# Exploring mutations in a nanobody against a Leishmania actin-like protein

The target, an actin-like protein from Leishmania: MDFAERACVIDVGRSMISVCVSSAGEVQRWHVAVSRDAAVTLTAADLLVPGGRHSVALDRLLDMAVTTMRLATMTQVVVLSRSWVHPLFYTYVMRWLCAGVPSTTCVSQVPQALFAVQCAGVKSALVVQCDNGVLFATPVLDGVISSELESVWGDLGTSATVGAPLVEDCFREVRDRLIEFMQRNDQQADCKGHSEATCSGTPQSTLLTCAEDLFLAVEQHIAACRKRELRACIETVVLCGDDVIAPATRQLIALVLSASLPDSLLMWV

The starting nanobody, numbered sequentially along its chain: QVQLVESGGGLVQAEGSLRLSCLVSGDVTNVNSAGWYRQAPGKQREFVARIRRRGVTEYADSVRGRFTISKDNSKKTLYLQMGSLQPEDTAVYYCRLLYKREYWGQGTQVTVSS

A model of the two together, with the target as the first chain:
Amino acid sequence: MDFAERACVIDVGRSMISVCVSSAGEVQRWHVAVSRDAAVTLTAADLLVPGGRHSVALDRLLDMAVTTMRLATMTQVVVLSRSWVHPLFYTYVMRWLCAGVPSTTCVSQVPQALFAVQCAGVKSALVVQCDNGVLFATPVLDGVISSELESVWGDLGTSATVGAPLVEDCFREVRDRLIEFMQRNDQQADCKGHSEATCSGTPQSTLLTCAEDLFLAVEQHIAACRKRELRACIETVVLCGDDVIAPATRQLIALVLSASLPDSLLMWV
Amino acid sequence: QVQLVESGGGLVQAEGSLRLSCLVSGDVTNVNSAGWYRQAPGKQREFVARIRRRGVTEYADSVRGRFTISKDNSKKTLYLQMGSLQPEDTAVYYCRLLYKREYWGQGTQVTVSS
């Protein structure tokens, strides 16, 4: 047994940096909230131009991570990469971390989706992650990401879908209308058939629209996976992190997945 | 493959109008949503407006009634018509497209003077 092995896994998200430290079989988890300025201002354009803008807030958060999490004492540091994020972002993070730890520390980059299927104990899955309100789905087949069939499942929107708890009757109405929507054979129809001027704007209307769009996206993605003989990917859905902000939204995601993939295993990691 | 280029920003007087354009290059179909965000100096980037897959529009409370989002599929262009502009609307405006991945433009500066 190697008792000196200390490993750190870092997932730099738009709303949170998540750090998991493993030492001698003990796991400690840290979550550091990320300023939205840092997460949002680090676009490809910000990083590709010599002398271009990058968020001072990101540099400060990375410095805090190295210092506060004692990354310099780790034997391994693993950065999880998200396929929807520009690769130069991870080049920047990797260079920053390598400069902040001893040369004896192994700093490596692993695709988040591959790490997720390993954590779930499976070789094949649809890996779903919520990143700043957006659901991204990545098919993994036998440890390999099918990048051509990566998909966006939905935009959960602002904290308005999360900020006010829905009363039981309001949630039940949204759920029932979503069920009716999923059972119709004409799913292009505007299920918000109230006045067009007033259809959008309420929390219930927004949540229902998000859930309906999620169902359509999931159905399209499943169909594409079946056409490409990626059936093993859809037998397990691995949901990563807790970027899904509201319990009501989480329940609607589960409802959509149960309707679209009734025989599939849903795993939260 | 998919690129977004914003244009139409500039300096405008308070109570004025401006129309932003976002040209989408590349072959896109069944876009999940297309929208506009803005970031004022020293503030977090915030949602402004979006059009969802089925044509439903959404607006932030701060711009509702003053801004109108629209698209022209034949020109592959997303628009933001901004009316009754106030100094608080000064920001860099970003186009965002959700289609298989999340795409952002480089932003266009809008400055509203008093």
């Amino acid at each position: 047994m190697d008792f000196a092995e200390r490993a750190c896994v870092i997932d730099v998200g738009r709303s949170m940096i998540s750090v998991c430290v493993s030492s001698a079989g003990e796991v400690q988890r840290w979550h550091v909230a990320v300023s939205r300025d840092a997460a949002v201002t680090l676009t490809a354009a910000d990083l590709l131009v010599p002398g271009g803008r990058h968020s001072v807030a990101l540099d400060r958060l990375l410095d805090m991570a190295v210092t506060t999490m004692r990354l310099a004492t780790m034997t391994q540091v693993v950065v999880l990469s998200r396929s929807w994020v520009h690769p130069l972002f991870y080049t920047y993070v990797m260079r920053w971390l390598c400069a902040g730890v001893p040369s004896t520390t192994c700093v490596s980059q692993v695709p988040q989706a591959l790490f997720a299927v390993q954590c779930a104990g499976v070789k094949s899955a649809l890996v779903v992650q919520c990143d700043n309100g957006v659901l991204f789905a990545t098919p993994v087949l036998d440890g390999v990401i099918s990048s051509e069939l990566e998909s966006v499942w939905g935009d959960l929107g602002t904290s308005a879908t999360v900020g006010a708890p829905l009363v039981e009757d309001c949630f039940r109405e949204v759920r029932d209308r979503l069920i009716e929507f999923m059972q119709r054979n004409d799913q292009q129809a505007d299920c918000k058939g109230h006045s067009e001027a007033t259809c959008s704007g309420t929390p219930q209307s927004t949540l229902l629209t998000c859930a309906e769009d999620l169902f359509l996206a999931v159905e399209q993605h499943i169909a594409a996976c079946r056409k490409r003989e990626l059936r093993a990917c859809i037998e397990t859905v691995v949901l990563c992190g807790d970027d899904v902000i509201a319990p009501a939204t989480r329940q609607l995601i589960a409802l959509v997945l149960s309707a679209s993939l009734p025989d599939s295993l849903l795993m939260w990691v | 493959q998919v690129q977004l280029v914003e244009s139409g920003g500039g300096l405008v007087q308070a109570e004025g109008s401006l129309r932003l354009s976002c040209l989408v290059s590349g072959d896109v179909t069944n876009v999940n949503s297309a929208g506009w965000y803005r970031q004022a100096p020293g503030k977090q980037r915030e949602f402004v407006a979006r059009i969802r897959r089925r044509g439903v529009t959404e607006y932030a409370d701060s711009v509702r009634g003053r801004f109108t989002i629209s698209k022209d599929n034949s020109k592959k262009t997303l628009y933001l018509q901004m009316g009754s502009l106030q100094p608080e609307d000064t920001a860099v405006y970003y186009c965002r497209l959700l289609y298989k991945r999340e795409y952002w433009g480089q932003g266009t500066q809008v400055t509203v003077s008093s």

All structures here are computer models, and all effects on binding are predicted rather than measured.

## Candidate 1

Mutating nanobody arginine 53 to tyrosine, valine 56 to tyrosine and arginine 96 to asparagine seems, in the model, to make binding far weaker. Tyr53 still lies against target Leu216, and Tyr56 reaches target His194 and Thr209. However, Asn96 loses arginine's salt bridge to target Asp155, and framework Gln44 leaves target Arg36. The added packing apparently cannot compensate, so the starting sequence remains the working design.

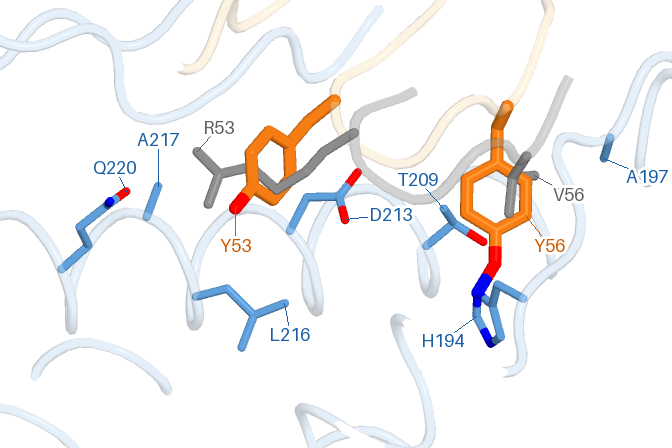
Valine 56 to tyrosine and arginine 53 to tyrosine, with old side chains gray, new ones orange, and target residues including His194, Thr209 and Leu216 blue. In every panel, a dashed line is a polar contact in that particular model; the text follows the consensus of the predictions, so the two can differ.

## Candidate 2

For arginine 53 to tryptophan with arginine 96 to valine, the predicted effect on binding is strongly unfavorable. Trp53, in the CDR2 loop, keeps the contact with target Leu216, but Val96, in CDR3, cannot pair with target Asp155. Nanobody Arg54 also stops packing against target Glu212. As before, the missing charge at 96 is a plausible cause.

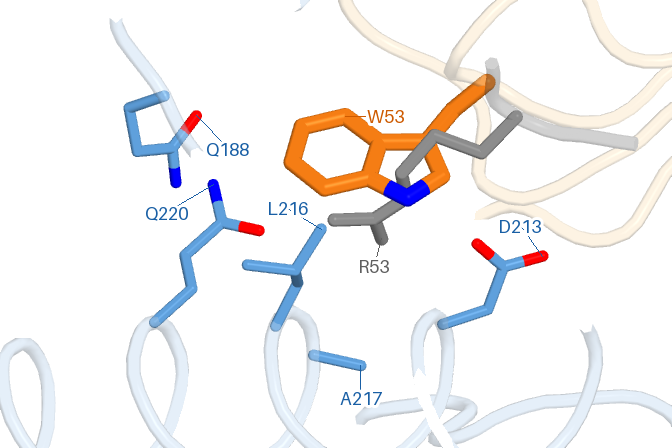
Arginine 53 to tryptophan, with target Asp213, Leu216 and Gln220.

## Candidate 3

Relative to the working design, arginine 54 to glycine, lysine 100 to arginine and glutamate 102 to isoleucine make the predicted interaction much weaker. The candidate cannot be placed reliably, so only the old contacts offer clues. Glycine cannot reproduce Arg54's salt bridges to target Glu212 and Asp213, nor isoleucine the one from Glu102 to target Arg14.

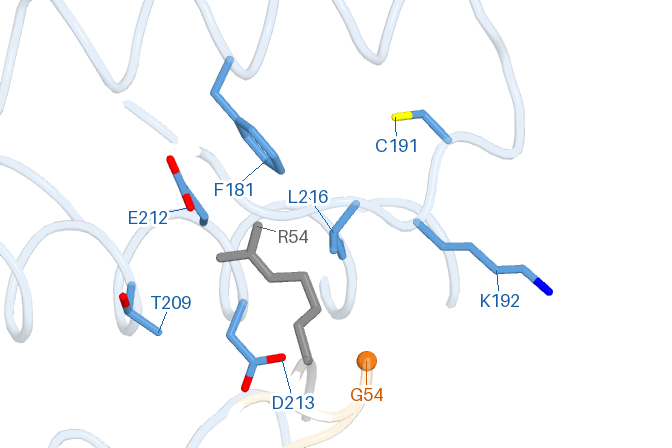
Arginine 54 to glycine, with target Phe181, Glu212 and Asp213.

## Candidate 4

With leucine 98 to tyrosine and lysine 100 to glutamate, the modelled nanobody seems to bind far less strongly. Its position is uncertain. Leu98 sits against target Val134, Val152 and Asp155, where a bulky ring may not fit, and Glu100 could bring a repelling charge close to target Glu150.

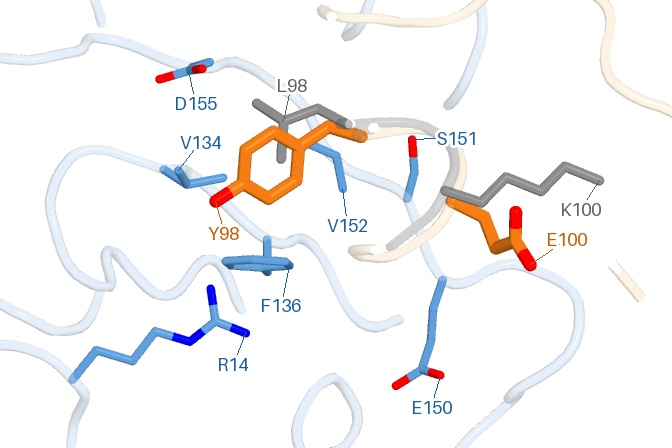
Leucine 98 to tyrosine and lysine 100 to glutamate, with target Val134, Glu150 and Val152.

## Candidate 5

Arginine 96 to glycine with arginine 101 to tyrosine has a very unfavorable computed effect on binding. No dependable arrangement emerges. In the working design, these CDR3 arginines pair with target Asp155 and Glu150 respectively, so the mutations probably weaken the loop's attraction to an acidic surface.

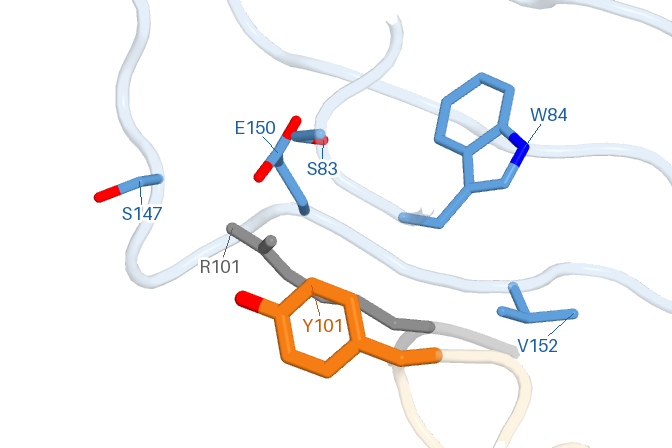
Arginine 101 to tyrosine, with target Ser83, Trp84 and Glu150.

## Candidate 6

Compared with the working design, arginine 50 to tyrosine, arginine 54 to tryptophan and leucine 98 to glutamine greatly weaken the predicted interaction. The new contacts are unresolved. Possible costs include the salt bridges from Arg50 to target Asp155 and from Arg54 to the target helix bearing Glu212 and Asp213. Polar glutamine may also suit the target's valines less well than leucine does.

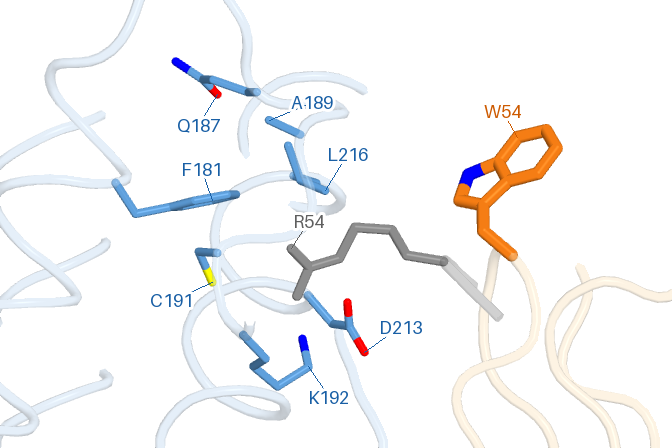
Arginine 54 to tryptophan, overlaid on the working design's pose, with target Phe181, Asp213 and Leu216.

## Candidate 7

The candidate carrying arginine 54 to lysine and arginine 96 to alanine appears in the model to bind much less strongly. It has no clear placement. Lysine keeps the positive charge, though with less reach and different hydrogen-bonding geometry, while alanine again removes a charged partner of target Asp155.

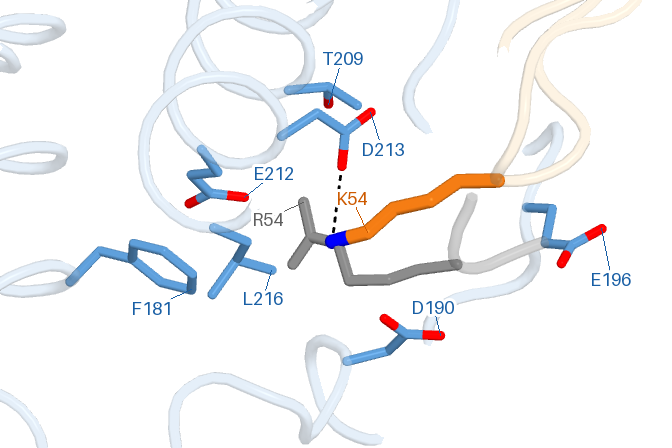
Arginine 54 to lysine, with target Phe181, Glu212 and Asp213.

## Candidate 8

For asparagine 30 to leucine, arginine 54 to lysine and glutamate 102 to histidine, the binding prediction is strongly unfavorable. The modelled complex is too uncertain to interpret. Asn30, in CDR1, only grazes target Gln220, so likelier causes are the altered geometry at 54 and the loss of the negative charge facing target Arg14.

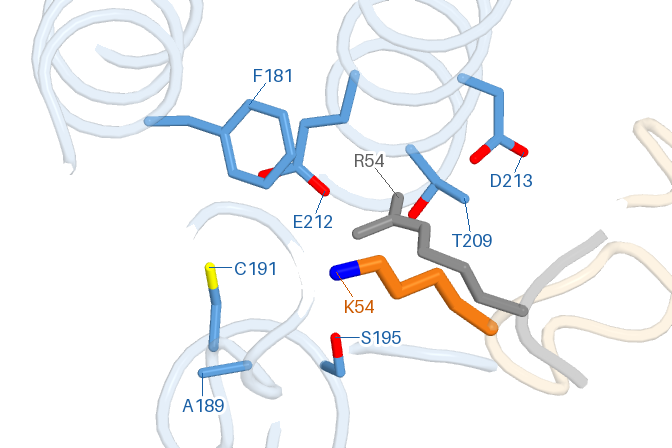
Arginine 54 to lysine, with target Thr209, Glu212 and Asp213.

## Candidate 9

Relative to the working design, valine 56 to tyrosine and arginine 101 to asparagine leave the predicted interaction about as strong. Val56 has no lasting contact, whereas the larger Tyr56 reaches target Cys191, Cys199 and Thr209. Asn101 rests against target Trp84, giving up a salt bridge to target Glu150 and a hydrogen bond to the backbone of target Ser83. Gain and loss may cancel, or both may be small. Neither mutation is carried forward.

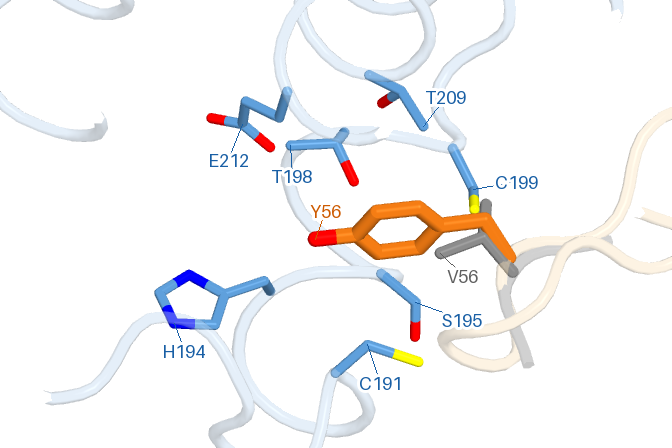
Valine 56 to tyrosine, with target Cys191, Cys199 and Thr209.

## Candidate 10

Changing serine 33 to isoleucine and leucine 98 to valine seems to weaken modelled binding greatly. No trustworthy pose is available. Ser33, in CDR1, brushes target Asp155, a poor neighbor for a larger hydrophobic group, and valine may be too short to match leucine's packing against target Val134 and Val152.

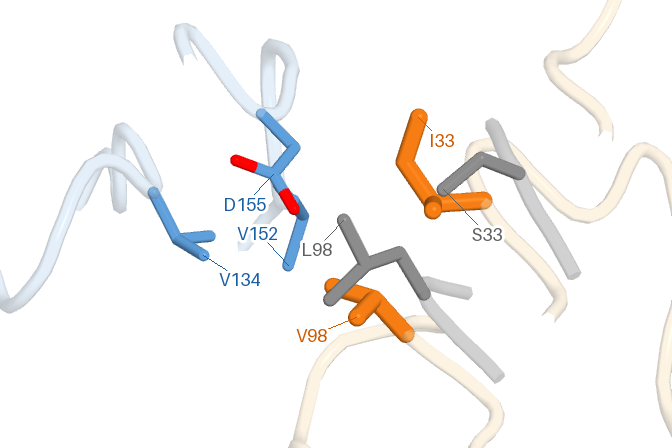
Leucine 98 to valine and serine 33 to isoleucine, with target Val134, Val152 and Asp155.

## Candidate 11

The predicted effect of arginine 50 to lysine, arginine 54 to valine and glutamate 102 to arginine is highly unfavorable. The nanobody's orientation is unclear. Lys50 might still pair with target Asp155, but Val54 offers no charge to the target's acidic helix, and Arg102 would probably repel target Arg14.

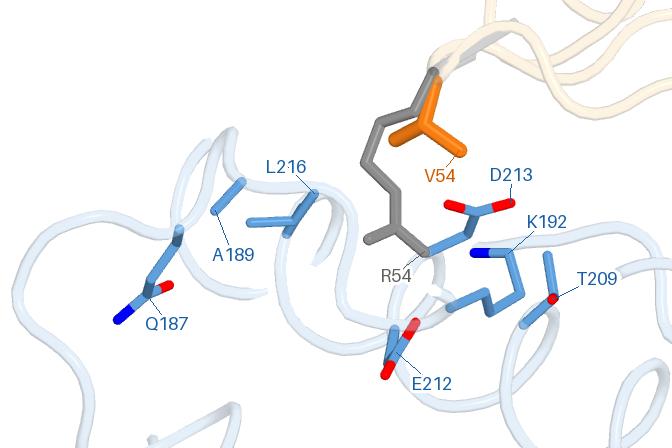
Arginine 54 to valine, overlaid on the working design's pose, with target Glu212, Asp213 and Leu216.

## Candidate 12

Against the working design, arginine 52 to isoleucine and lysine 100 to glutamate make the computed interaction far weaker. The model settles on no reliable complex. Isoleucine's side chain cannot donate Arg52's hydrogen bond to the backbone of target Asp155, and, as in candidate 4, Glu100 may repel target Glu150.

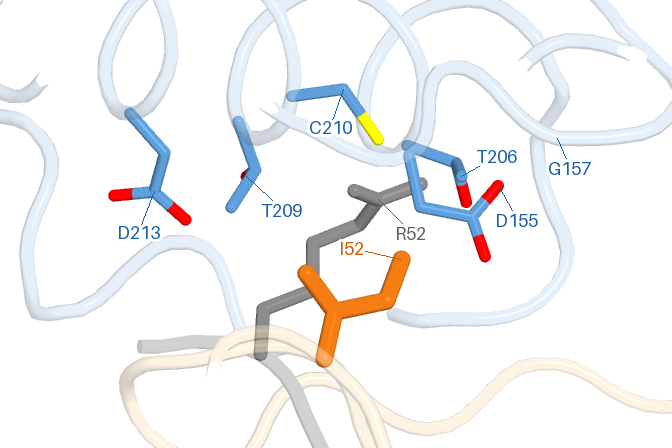
Arginine 52 to isoleucine, with target Asp155, Thr209 and Asp213.

## Candidate 13

With arginine 52 to asparagine, arginine 53 to serine and leucine 98 to arginine, the nanobody is expected to bind much less strongly. Its contacts cannot be assigned. The shorter CDR2 side chains may fall short of target Asp155 and Leu216, while Arg98 would put a charge beside the hydrophobic target residues Val134 and Val152.

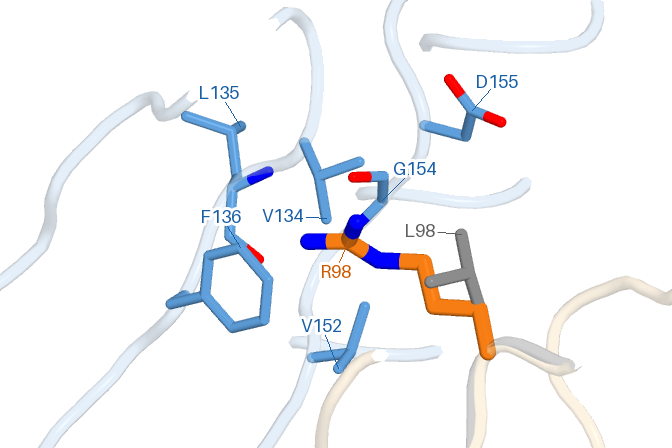
Leucine 98 to arginine, overlaid on the working design's pose, with target Val134, Val152 and Asp155.

## Candidate 14

Arginine 52 to alanine, lysine 100 to serine and arginine 101 to methionine have a large unfavorable effect on predicted binding. The placement is again doubtful. Removing these positive side chains plausibly costs the links to target Glu150 and the target backbone at Asp155 and Ser83. Candidate 9 tolerates replacing Arg101, which cautions against blaming that loss alone.

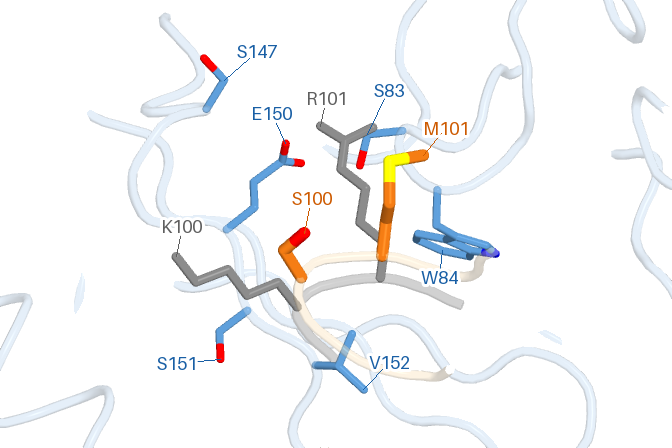
Arginine 101 to methionine and lysine 100 to serine, with target Ser83, Glu150 and Val152.

## Candidate 15

Relative to the working design, arginine 50 to phenylalanine, arginine 53 to leucine and arginine 54 to threonine make the predicted interaction stronger. The nanobody shifts on the target. Leu53 lies against target Leu216 and Ala217, Thr54 against target Glu212 and Asp213, and both hydrogen-bond through their backbones to that aspartate. Phe50 has no stable contact, and the salt bridges from 50 and 54 disappear.

Elsewhere, nanobody Arg52 trades its hydrogen bond with target Asp155 for packing against target Asp213. Nanobody Leu98 leaves target Val134 and Asp155 and meets target Gly154, while nanobody Arg96 comes near the like-charged target Arg14. A closer fit of CDR2 to the helix may outweigh the costs, though no single mutation can be credited. All three enter the working design.

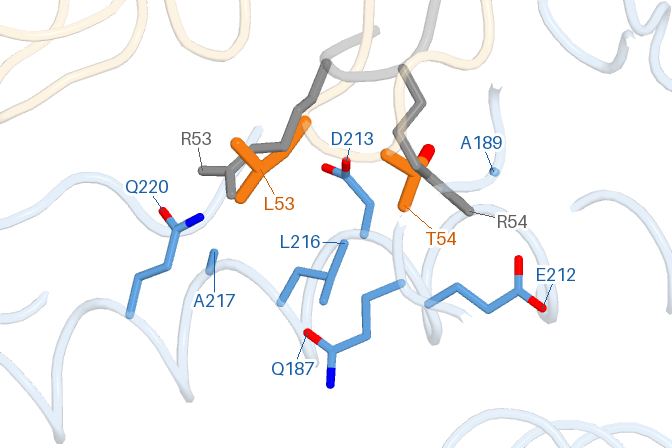
Arginine 54 to threonine and arginine 53 to leucine, with target Glu212, Asp213, Leu216 and Ala217.

## Candidate 16

With leucine 53 to tyrosine, tyrosine 99 to histidine and glutamate 102 to tryptophan, the modelled candidate seems to bind far less strongly than the new working design. It finds no convincing position. Tyr53 may disturb leucine's fit against target Leu216 and Ala217, and Trp102 cannot form a salt bridge with target Arg14. Residue 99 bonds through its backbone to target Val152, leaving histidine's role unclear.

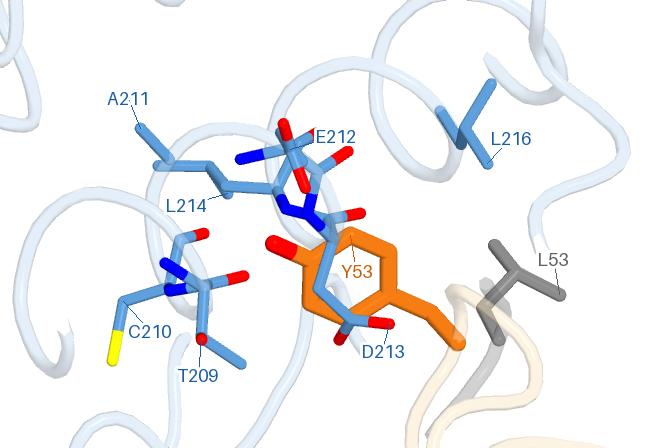
Leucine 53 to tyrosine, overlaid on the working design's pose, with target Glu212, Asp213 and Leu216.

## Candidate 17

For threonine 57 to lysine with tyrosine 99 to tryptophan, the predicted effect on binding is favorable. Thr57, in CDR2, only skims target Glu196 and Ala197. The longer, positive Lys57 lies along that glutamate, forms a salt bridge with it, and bonds backbone to backbone with the alanine. Trp99 keeps the backbone hydrogen bond to target Val152. The contacts point toward lysine, but the mutations are not tested separately. Both are kept.

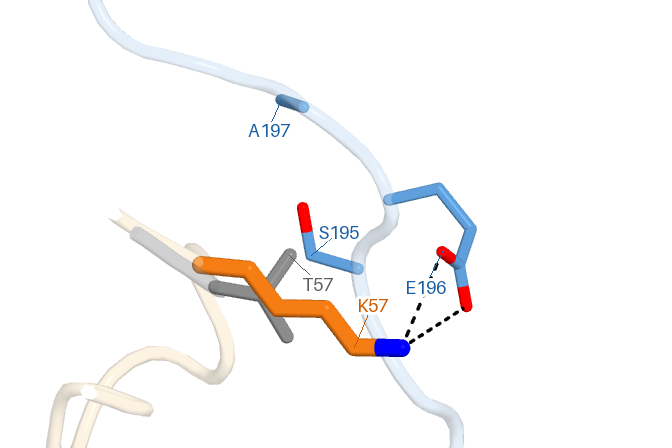
Threonine 57 to lysine, with target Ser195, Glu196 and Ala197.

## What the predictions favor

Candidate 17 is the best design overall, with predicted binding far stronger than the starting nanobody's. It carries arginine 50 to phenylalanine, arginine 53 to leucine, arginine 54 to threonine, threonine 57 to lysine and tyrosine 99 to tryptophan, and its interface is modelled with confidence.

Final sequence: QVQLVESGGGLVQAEGSLRLSCLVSGDVTNVNSAGWYRQAPGKQREFVAFIRLTGVKEYADSVRGRFTISKDNSKKTLYLQMGSLQPEDTAVYYCRLLWKREYWGQGTQVTVSS

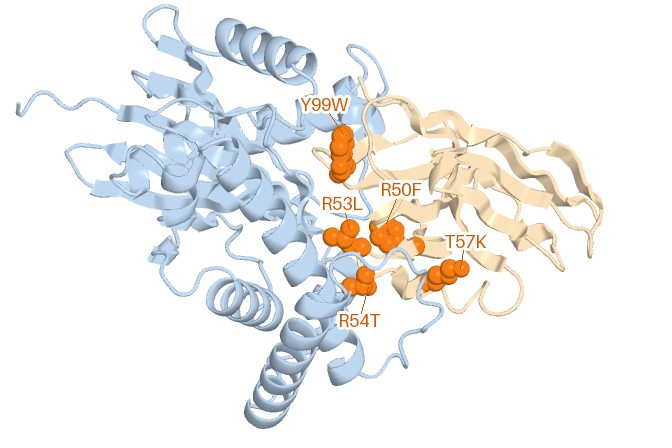
The final complex, with the target pale blue, the nanobody pale orange and the side chains that differ from the start as orange spheres.

In CDR2, the predictions favor a close fit to the target helix: aliphatic Leu53 against target Leu216, Ala217 and Gln220, and compact Thr54 beside it, with both backbones bonded to target Asp213. Positive side chains suit positions with an acidic partner, such as Arg52 with target Asp213 and Lys57 with target Glu196.

In CDR3, they favor Arg96 opposite target Asp155, a leucine-sized hydrophobic group at 98 against target Val152 and Gly154, and acidic Glu102 beside target Arg14 and Phe136. Position 99 holds the backbone of target Val152 as either tyrosine or tryptophan. Arg101 pairs with target Glu150 but may be more replaceable. Nanobody Lys100 and Gln44 add hydrogen bonds to the target backbone at Glu148 and Arg36 respectively.

The predictions discourage replacing nanobody Arg52, Arg96, Leu98 or Glu102, or making position 100 acidic. Every candidate that does so fares much worse, although each also carries other mutations, so these warnings rest on recurring patterns rather than isolated effects.